The target is small ribosomal subunit protein bS6 from Thermotogota.

Target sequence: MKRIYEVMFIVSPELSEEARNAEVEKVKSWIEEKVGGEIEHWERWGMRKLAYRTHQGYTEGDYAWGIFKAEPDKVNELDGLFRINSQNTFRWQVFRREDLEKAEKNKAKKAEETQEVIVEEPVAADEE

Starting minibinder sequence: SRARREALEMLRAALRQNALRYLRLFRGDPRRVERLYRRFLRLLDRGDLEAAAEVLGPYGGSFYRYFRERRVDQ

Folding the sequences together gives this model.
Amino acid sequence: MKRIYEVMFIVSPELSEEARNAEVEKVKSWIEEKVGGEIEHWERWGMRKLAYRTHQGYTEGDYAWGIFKAEPDKVNELDGLFRINSQNTFRWQVFRREDLEKAEKNKAKKAEETQEVIVEEPVAADEE
Amino acid sequence: SRARREALEMLRAALRQNALRYLRLFRGDPRRVERLYRRFLRLLDRGDLEAAAEVLGPYGGSFYRYFRERRVDQ
């Protein structure tokens, strides 16, 4: 059963702009091709100051953010890919968004109830 | 509409639920996080969801636009 996830990651400022763009596309392909995820939203924020200096000495990084749906057991593979590639993408977080799952289910349930009522009225119950 | 009002209530709840995580990911200073969180709560209480989300930084703003476009305005 697919869940909704939020991903944030930060690309090394040591890479050229072109190389950072390629890294962002690489992460997107991990989600789509290796995890089998369905990306709902994808966004770049660009180079920004970090809250504090990293162990590598970085004071800034190139931020990206996205929302995707995936099977929970496949999402663990994403963490492994980030760890192997941590020289280029030095910080990441994948967080399950249960709040978005609830919002989507509530919307689908109300749409289904409205549609079912319409279908049932012509077929099941004619009060005239 | 009731559906729009309910979606806005869900957006409000989602912003509140994730606010500290977003602030802490973007800011490391606990005192700054606390000050921004109090400002966020005041804006949220006034119903200014867009301004409240902007206080949370890029993550809050991006999430706000995403949710509005997909769940509220559609």

Every structure and change in binding described here was computed, not measured.

## Step 1: A14Q+Y22V

Predicted binding after A14Q+Y22V was sharply reduced. In the starting binder's first helix, A14 had rested against the target's D99, while Y22 had hydrogen-bonded to the target's E6 and R97. Valine cannot make those bonds, and glutamine needs more room than alanine. The variant could not be placed reliably, and either mutation may have been responsible.

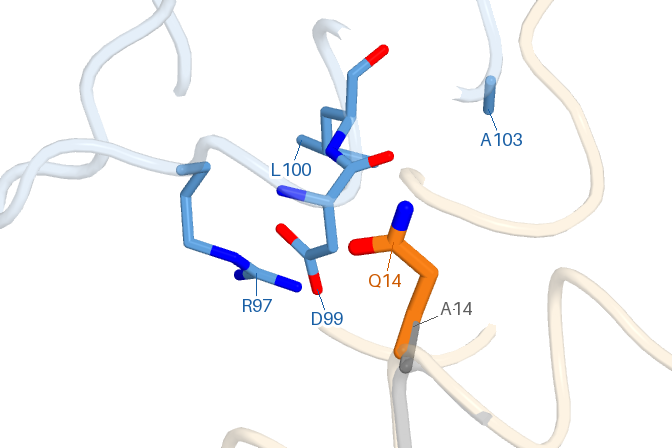
A14Q laid onto the earlier pose, with the old side chain gray, the new one orange, and target residues R97, D99, L100 and A103 blue. Dashes in these pictures mark polar contacts in a single prediction; the text goes by what most predictions agree on, which may be fewer bonds.

## Step 2: F26M

Introducing F26M was predicted to raise binding greatly. Phenylalanine had packed against the target's Y63 alone, whereas methionine reached W45 as well. Its flexible, unbranched chain probably fitted these two aromatic residues better than a rigid ring could. This became the best design so far.

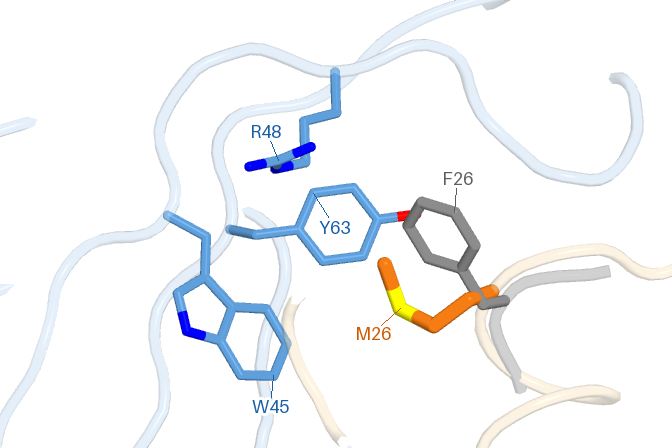
F26M with target residues W45, R48 and Y63.

## Step 3: M26V

The binder with M26V was a far weaker predicted hit than the best design so far. Valine lost the target's W45 and only grazed its Y63. Being hydrophobic was apparently not enough: a short side chain that branches near the backbone lacks methionine's reach. M26 stayed.

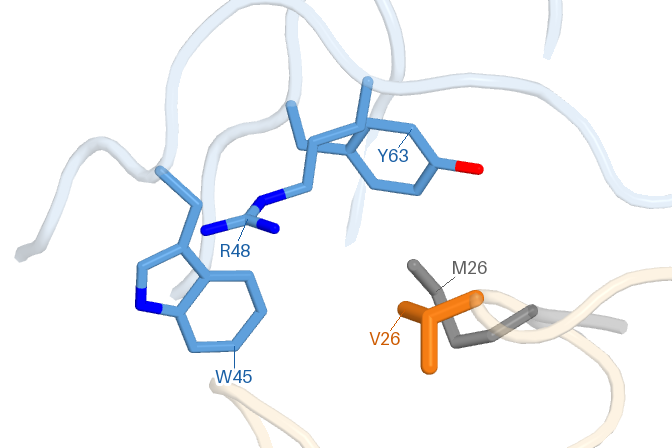
M26V with target residues W45, R48 and Y63.

## Step 4: Y59E+Y66V

After Y59E+Y66V, computed binding fell steeply. Both tyrosines sat in the binder's fourth helix. Y59 had hydrogen-bonded to the target's E6 and packed against its E6, M8, W45 and W65; Y66 had bonded to the target's E40 and lain against its H41 and I67. No dependable pose emerged. Placing a negative charge near a glutamate and shrinking a packing residue could each have hurt.

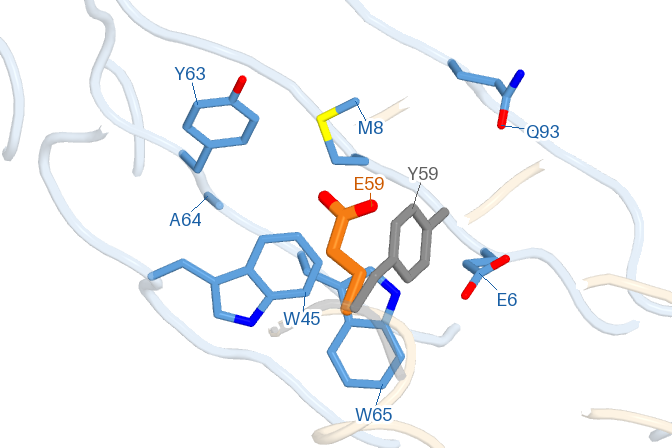
Y59E laid onto the earlier pose, with target residues including E6, M8, W45 and W65.

## Step 5: L25F

Introducing L25F left predicted binding about the same. This first-helix leucine had touched the target's M8 and Q93. Phenylalanine kept both, added the target's I10, R91 and W92, and formed a backbone hydrogen bond with R91. A wider footprint therefore did not guarantee a better design, and L25 was retained.

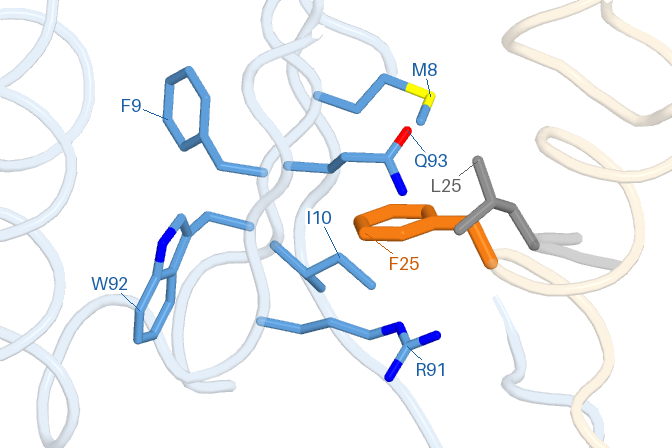
L25F with target residues including M8, I10, R91, W92 and Q93.

## Step 6: Y59S

The binder with Y59S was predicted to be much weaker than the best design so far. Serine scarcely reached the target's E6, M8, W45 and W65, which tyrosine had covered. The binder's R21 also lost its salt bridge to the target's E6 and its hydrogen bond to Q93, suggesting that the disturbance spread beyond the mutated site.

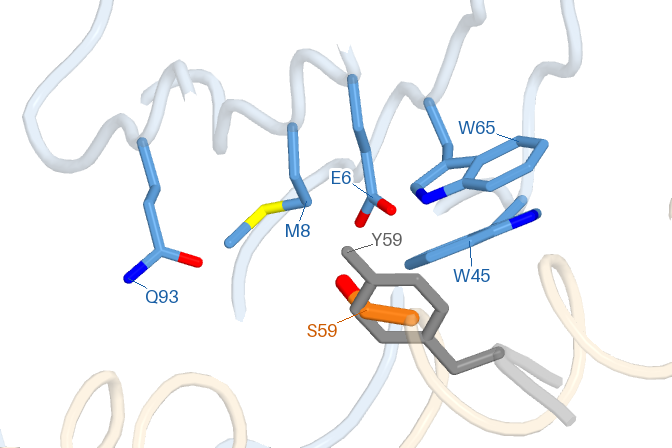
Y59S with target residues E6, M8, W45, W65 and Q93.

## Step 7: Q17I+Y22I

Modelled binding after Q17I+Y22I dropped heavily. Binder position 17, in the first helix, only brushed the target's D99 before and after. At position 22, isoleucine gave up tyrosine's hydrogen bonds to the target's E6 and R97. That loss was the likelier cause, although the pair did not separate the two effects.

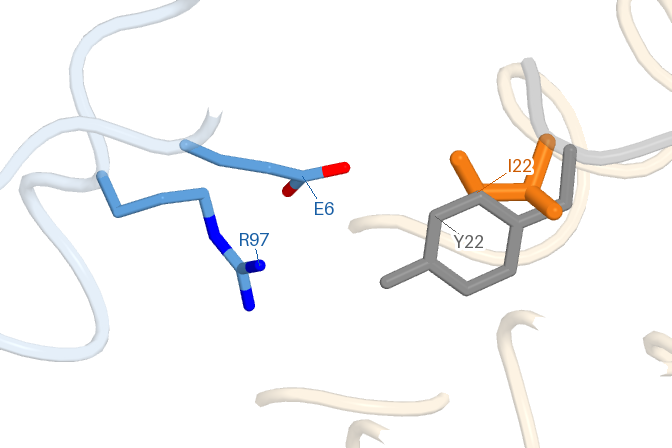
Y22I with target residues E6 and R97.

## Step 8: R27I

Introducing R27I was expected to leave binding essentially intact. The position lies in the loop after the binder's first helix, where arginine and isoleucine alike made only glancing contact with the target's A51. The positive charge seemed dispensable, but with no clear gain the mutation was not adopted at this step.

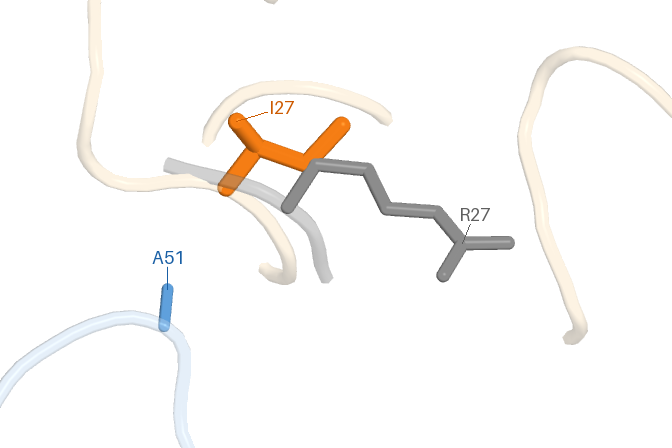
R27I beside the target's A51.

## Step 9: R27M

The binder with R27M was a far weaker predicted hit than the best design so far. Methionine, like arginine, hardly met the target's A51. The binder's Y59 stopped packing against the target's E6, but that had also happened without penalty in step 5. The contacts did not explain this result.

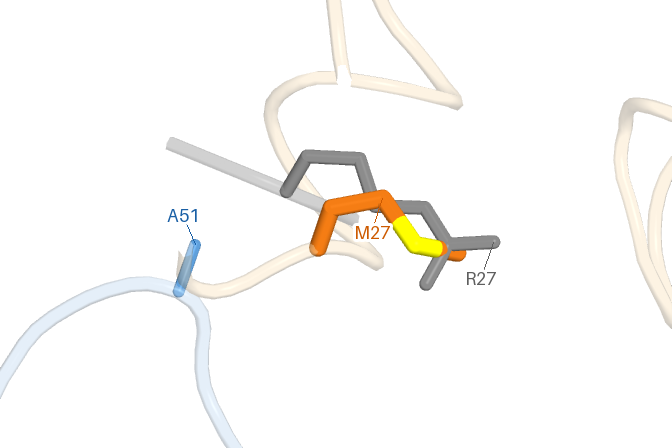
R27M beside the target's A51.

## Step 10: S62D

Predicted binding after S62D was greatly reduced. S62, in the binder's fourth helix, had hydrogen-bonded to the target's E43 and W45 while nestling against its W45 and W65. The aspartate variant had no trustworthy pose. A larger, negatively charged group was probably repelled by E43 and poorly accommodated beside the tryptophans.

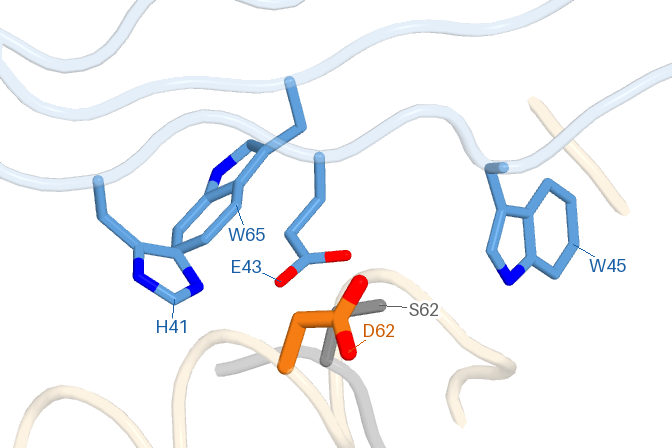
S62D with target residues H41, E43, W45 and W65.

## Step 11: S62G

Introducing S62G was predicted to lower binding severely. Glycine lost serine's hydrogen bonds and kept only faint contact with the target's E43 and W65; it also tends to destabilize helices. Together with the aspartate result, this suggested that the site favored a small, neutral side chain able to hydrogen-bond.

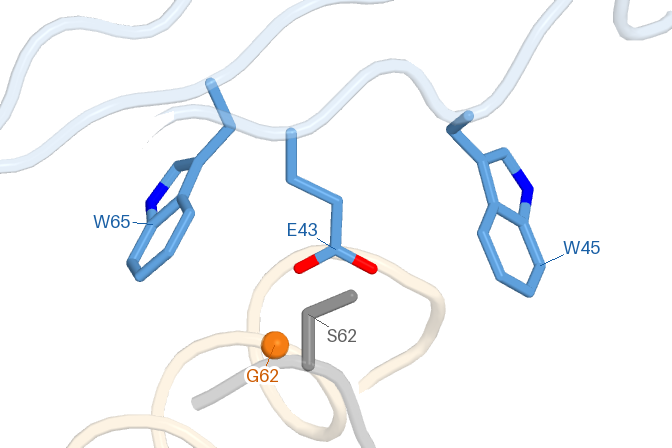
S62G with target residues E43, W45 and W65.

## Step 12: Y59P

The binder with Y59P was a stronger predicted hit than the best design so far, and replaced it. Proline packed only against the target's W45, giving up tyrosine's contacts with its E6, M8 and W65. Contacts alone did not account for the gain, especially as serine had fared so badly here. Proline restricts the backbone and is often well tolerated at the start of a helix, so it may have steadied the local shape in a way serine could not. F26M+Y59P went forward.

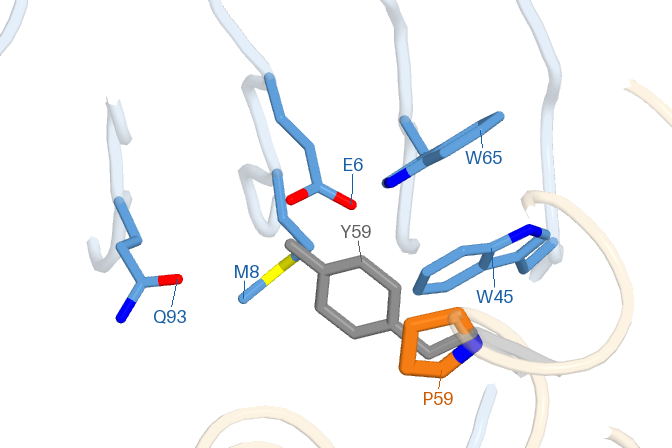
Y59P with target residues E6, M8, W45, W65 and Q93.

## Step 13: Y22V

Computed binding after Y22V was much reduced. Valine made no lasting contact, whereas tyrosine had packed against the target's E6 and hydrogen-bonded to both E6 and R97. Here the mutation first seen in step 1 stood alone, on a newer background, and was damaging by itself. Tyrosine's length and hydroxyl group probably let it bridge these oppositely charged target residues.

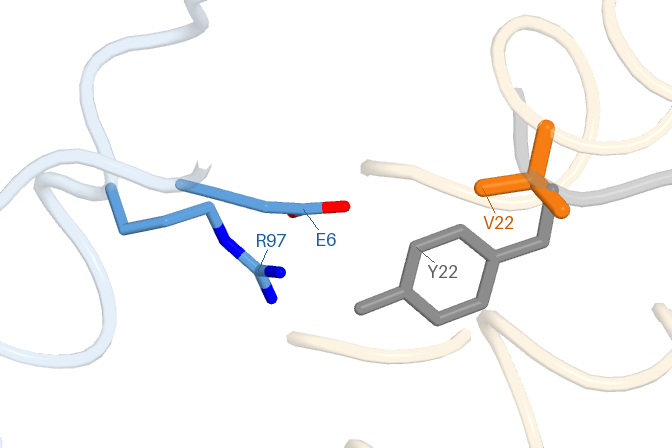
Y22V with target residues E6 and R97.

## Step 14: M10Q+Y22E

Introducing M10Q+Y22E cut predicted binding sharply, leaving no convincing placement on the target. M10, in the binder's first helix, had lain against the target's A103 and N106, and glutamine made that position more polar. Glutamate at 22 would have put a negative charge near the target's E6, formerly tyrosine's hydrogen-bond partner. Either or both could have contributed.

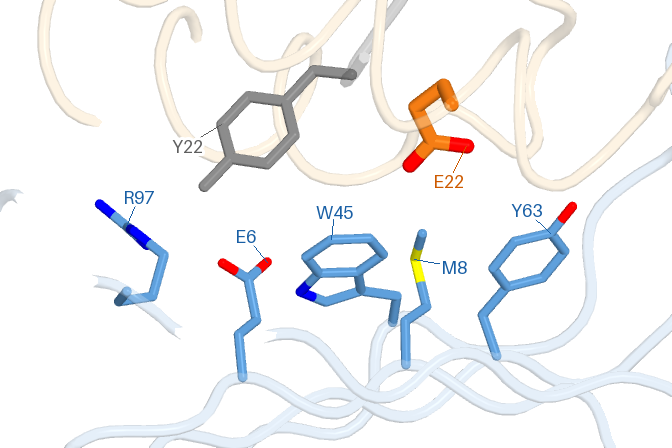
Y22E with target residues E6, M8, W45, Y63 and R97.

## Step 15: G28W+Y66T

The binder with G28W+Y66T was modelled as far weaker than the best design so far, and it shifted on the target. Loop position 28 only skimmed the target's A51 and Y52, even as tryptophan. Threonine at 66 lost the hydrogen bond to the target's E40 and the close packing with its H41 and I67. Losing that ring was a plausible cause, but replacing a loop glycine could also have strained the backbone.

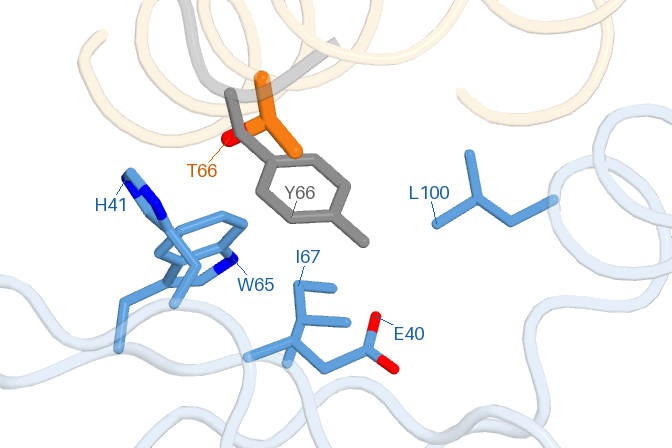
Y66T with target residues E40, H41, W65, I67 and L100.

## Step 16: M26Y+R70N

After M26Y+R70N, predicted binding was far lower. Tyrosine at 26 kept methionine's contact with the target's Y63 and added packing and a hydrogen bond with its R48. In the fourth helix, asparagine at 70 lost arginine's salt bridge to the target's E40, and the binder's R71 lost its own to the target's E104. These losses may have outweighed the gains, or a ring may again have suited position 26 poorly.

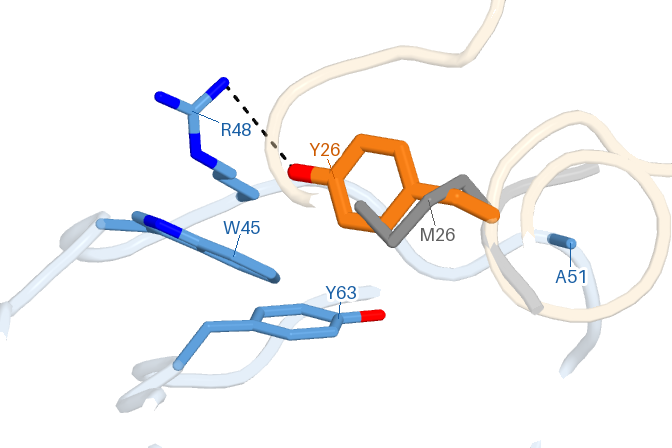
M26Y with target residues W45, R48, A51 and Y63.

## Step 17: R27I+R71F

Introducing R27I+R71F was predicted to raise binding, and both mutations joined the best design so far. In the fourth helix, position 71 traded a salt bridge with the target's E104 for packing against its A103, E104 and K107. Glutamate and lysine have nonpolar stretches on which a ring can rest, while exposed salt bridges often contribute little.

I27 remained at the fringe of the target's A51 and Y52, although the binder's G28 and R24, respectively, gained backbone hydrogen bonds with them. Since R27I alone had been neutral on an earlier background, R71F was the likelier source of the gain, but the two may have cooperated.

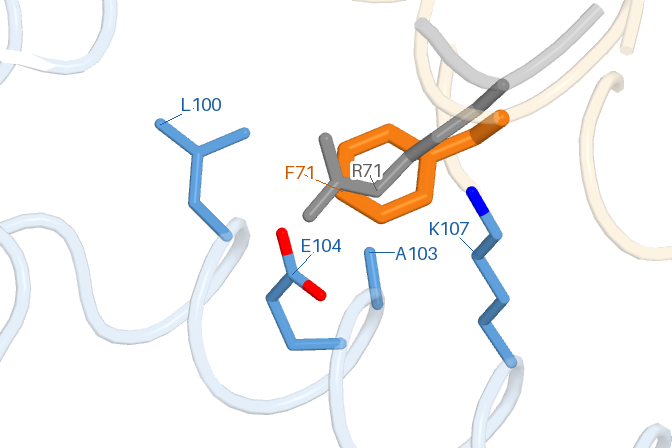
R71F with target residues L100, A103, E104 and K107.

## Step 18: M26L+I27L

The binder with M26L+I27L was a weaker predicted hit than the best design so far, and was set aside. Leucine at 26 kept the target's Y63 but lost its W45, while position 27 stayed peripheral. The backbone hydrogen bonds with the target's A51 and Y52 disappeared, as did the bond from the binder's R21 to the target's Q93. Even these conservative mutations seemed, together, to unsettle the loop.

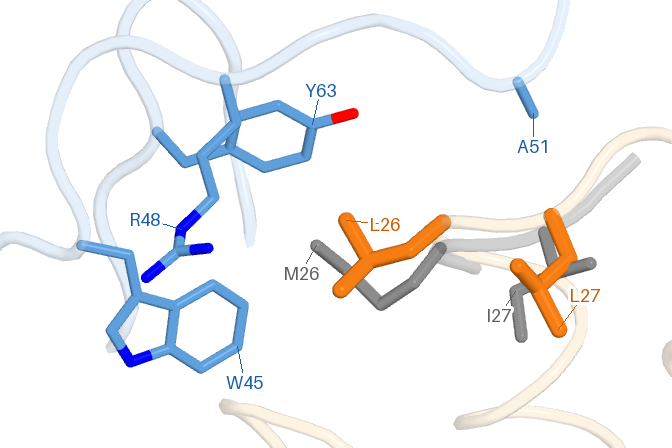
M26L+I27L with target residues W45, R48, A51 and Y63.

## The final design

The best design overall came from step 17. It carried F26M+R27I+Y59P+R71F, ranked far above the start in predicted binding, and had a confidently modelled interface.

Final sequence: SRARREALEMLRAALRQNALRYLRLMIGDPRRVERLYRRFLRLLDRGDLEAAAEVLGPPGGSFYRYFRERFVDQ

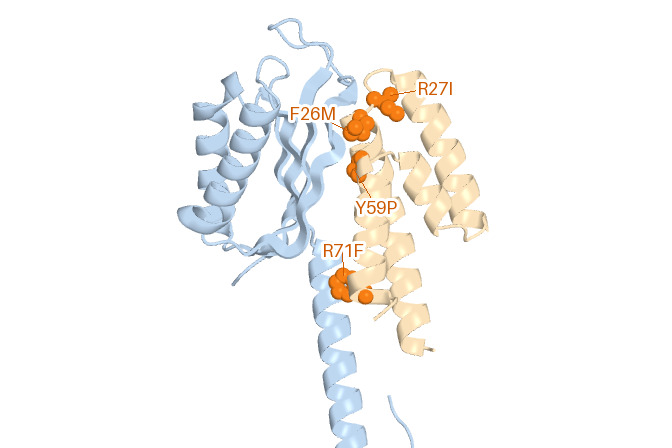
The whole final complex, with the target pale blue, the binder pale orange, and side chains that differ from the start as orange spheres.

## What the target wants

The predictions favored a binder that laid its first and fourth helices across the target's strands and the helix spanning D99 to K110. The clearest preferences were tyrosine at binder position 22, bridging the target's E6 and R97; flexible methionine at 26, reaching the target's W45 and Y63; and small, polar serine at 62, beside the target's E43, W45 and W65. Proline was preferred at 59 despite touching less of the target.

Along the target's helix, the favored design presented nonpolar surfaces from M10, A14, F63, Y66, F67 and F71, while its N18 and R21 supplied polar links to the target's D99, E6 and Q93. Support for these positions was less direct, coming from paired mutations or modelled contacts alone.

The predictions argued against valine at binder positions 22 or 26, serine at 59, aspartate or glycine at 62 and, for unclear reasons, methionine at 27. Pairs that shrank Y66 or put glutamate at 22 or 59 also fared poorly. Extra bulk at 25 brought no clear benefit: matching each site's reach and chemistry appeared to matter more than adding contacts.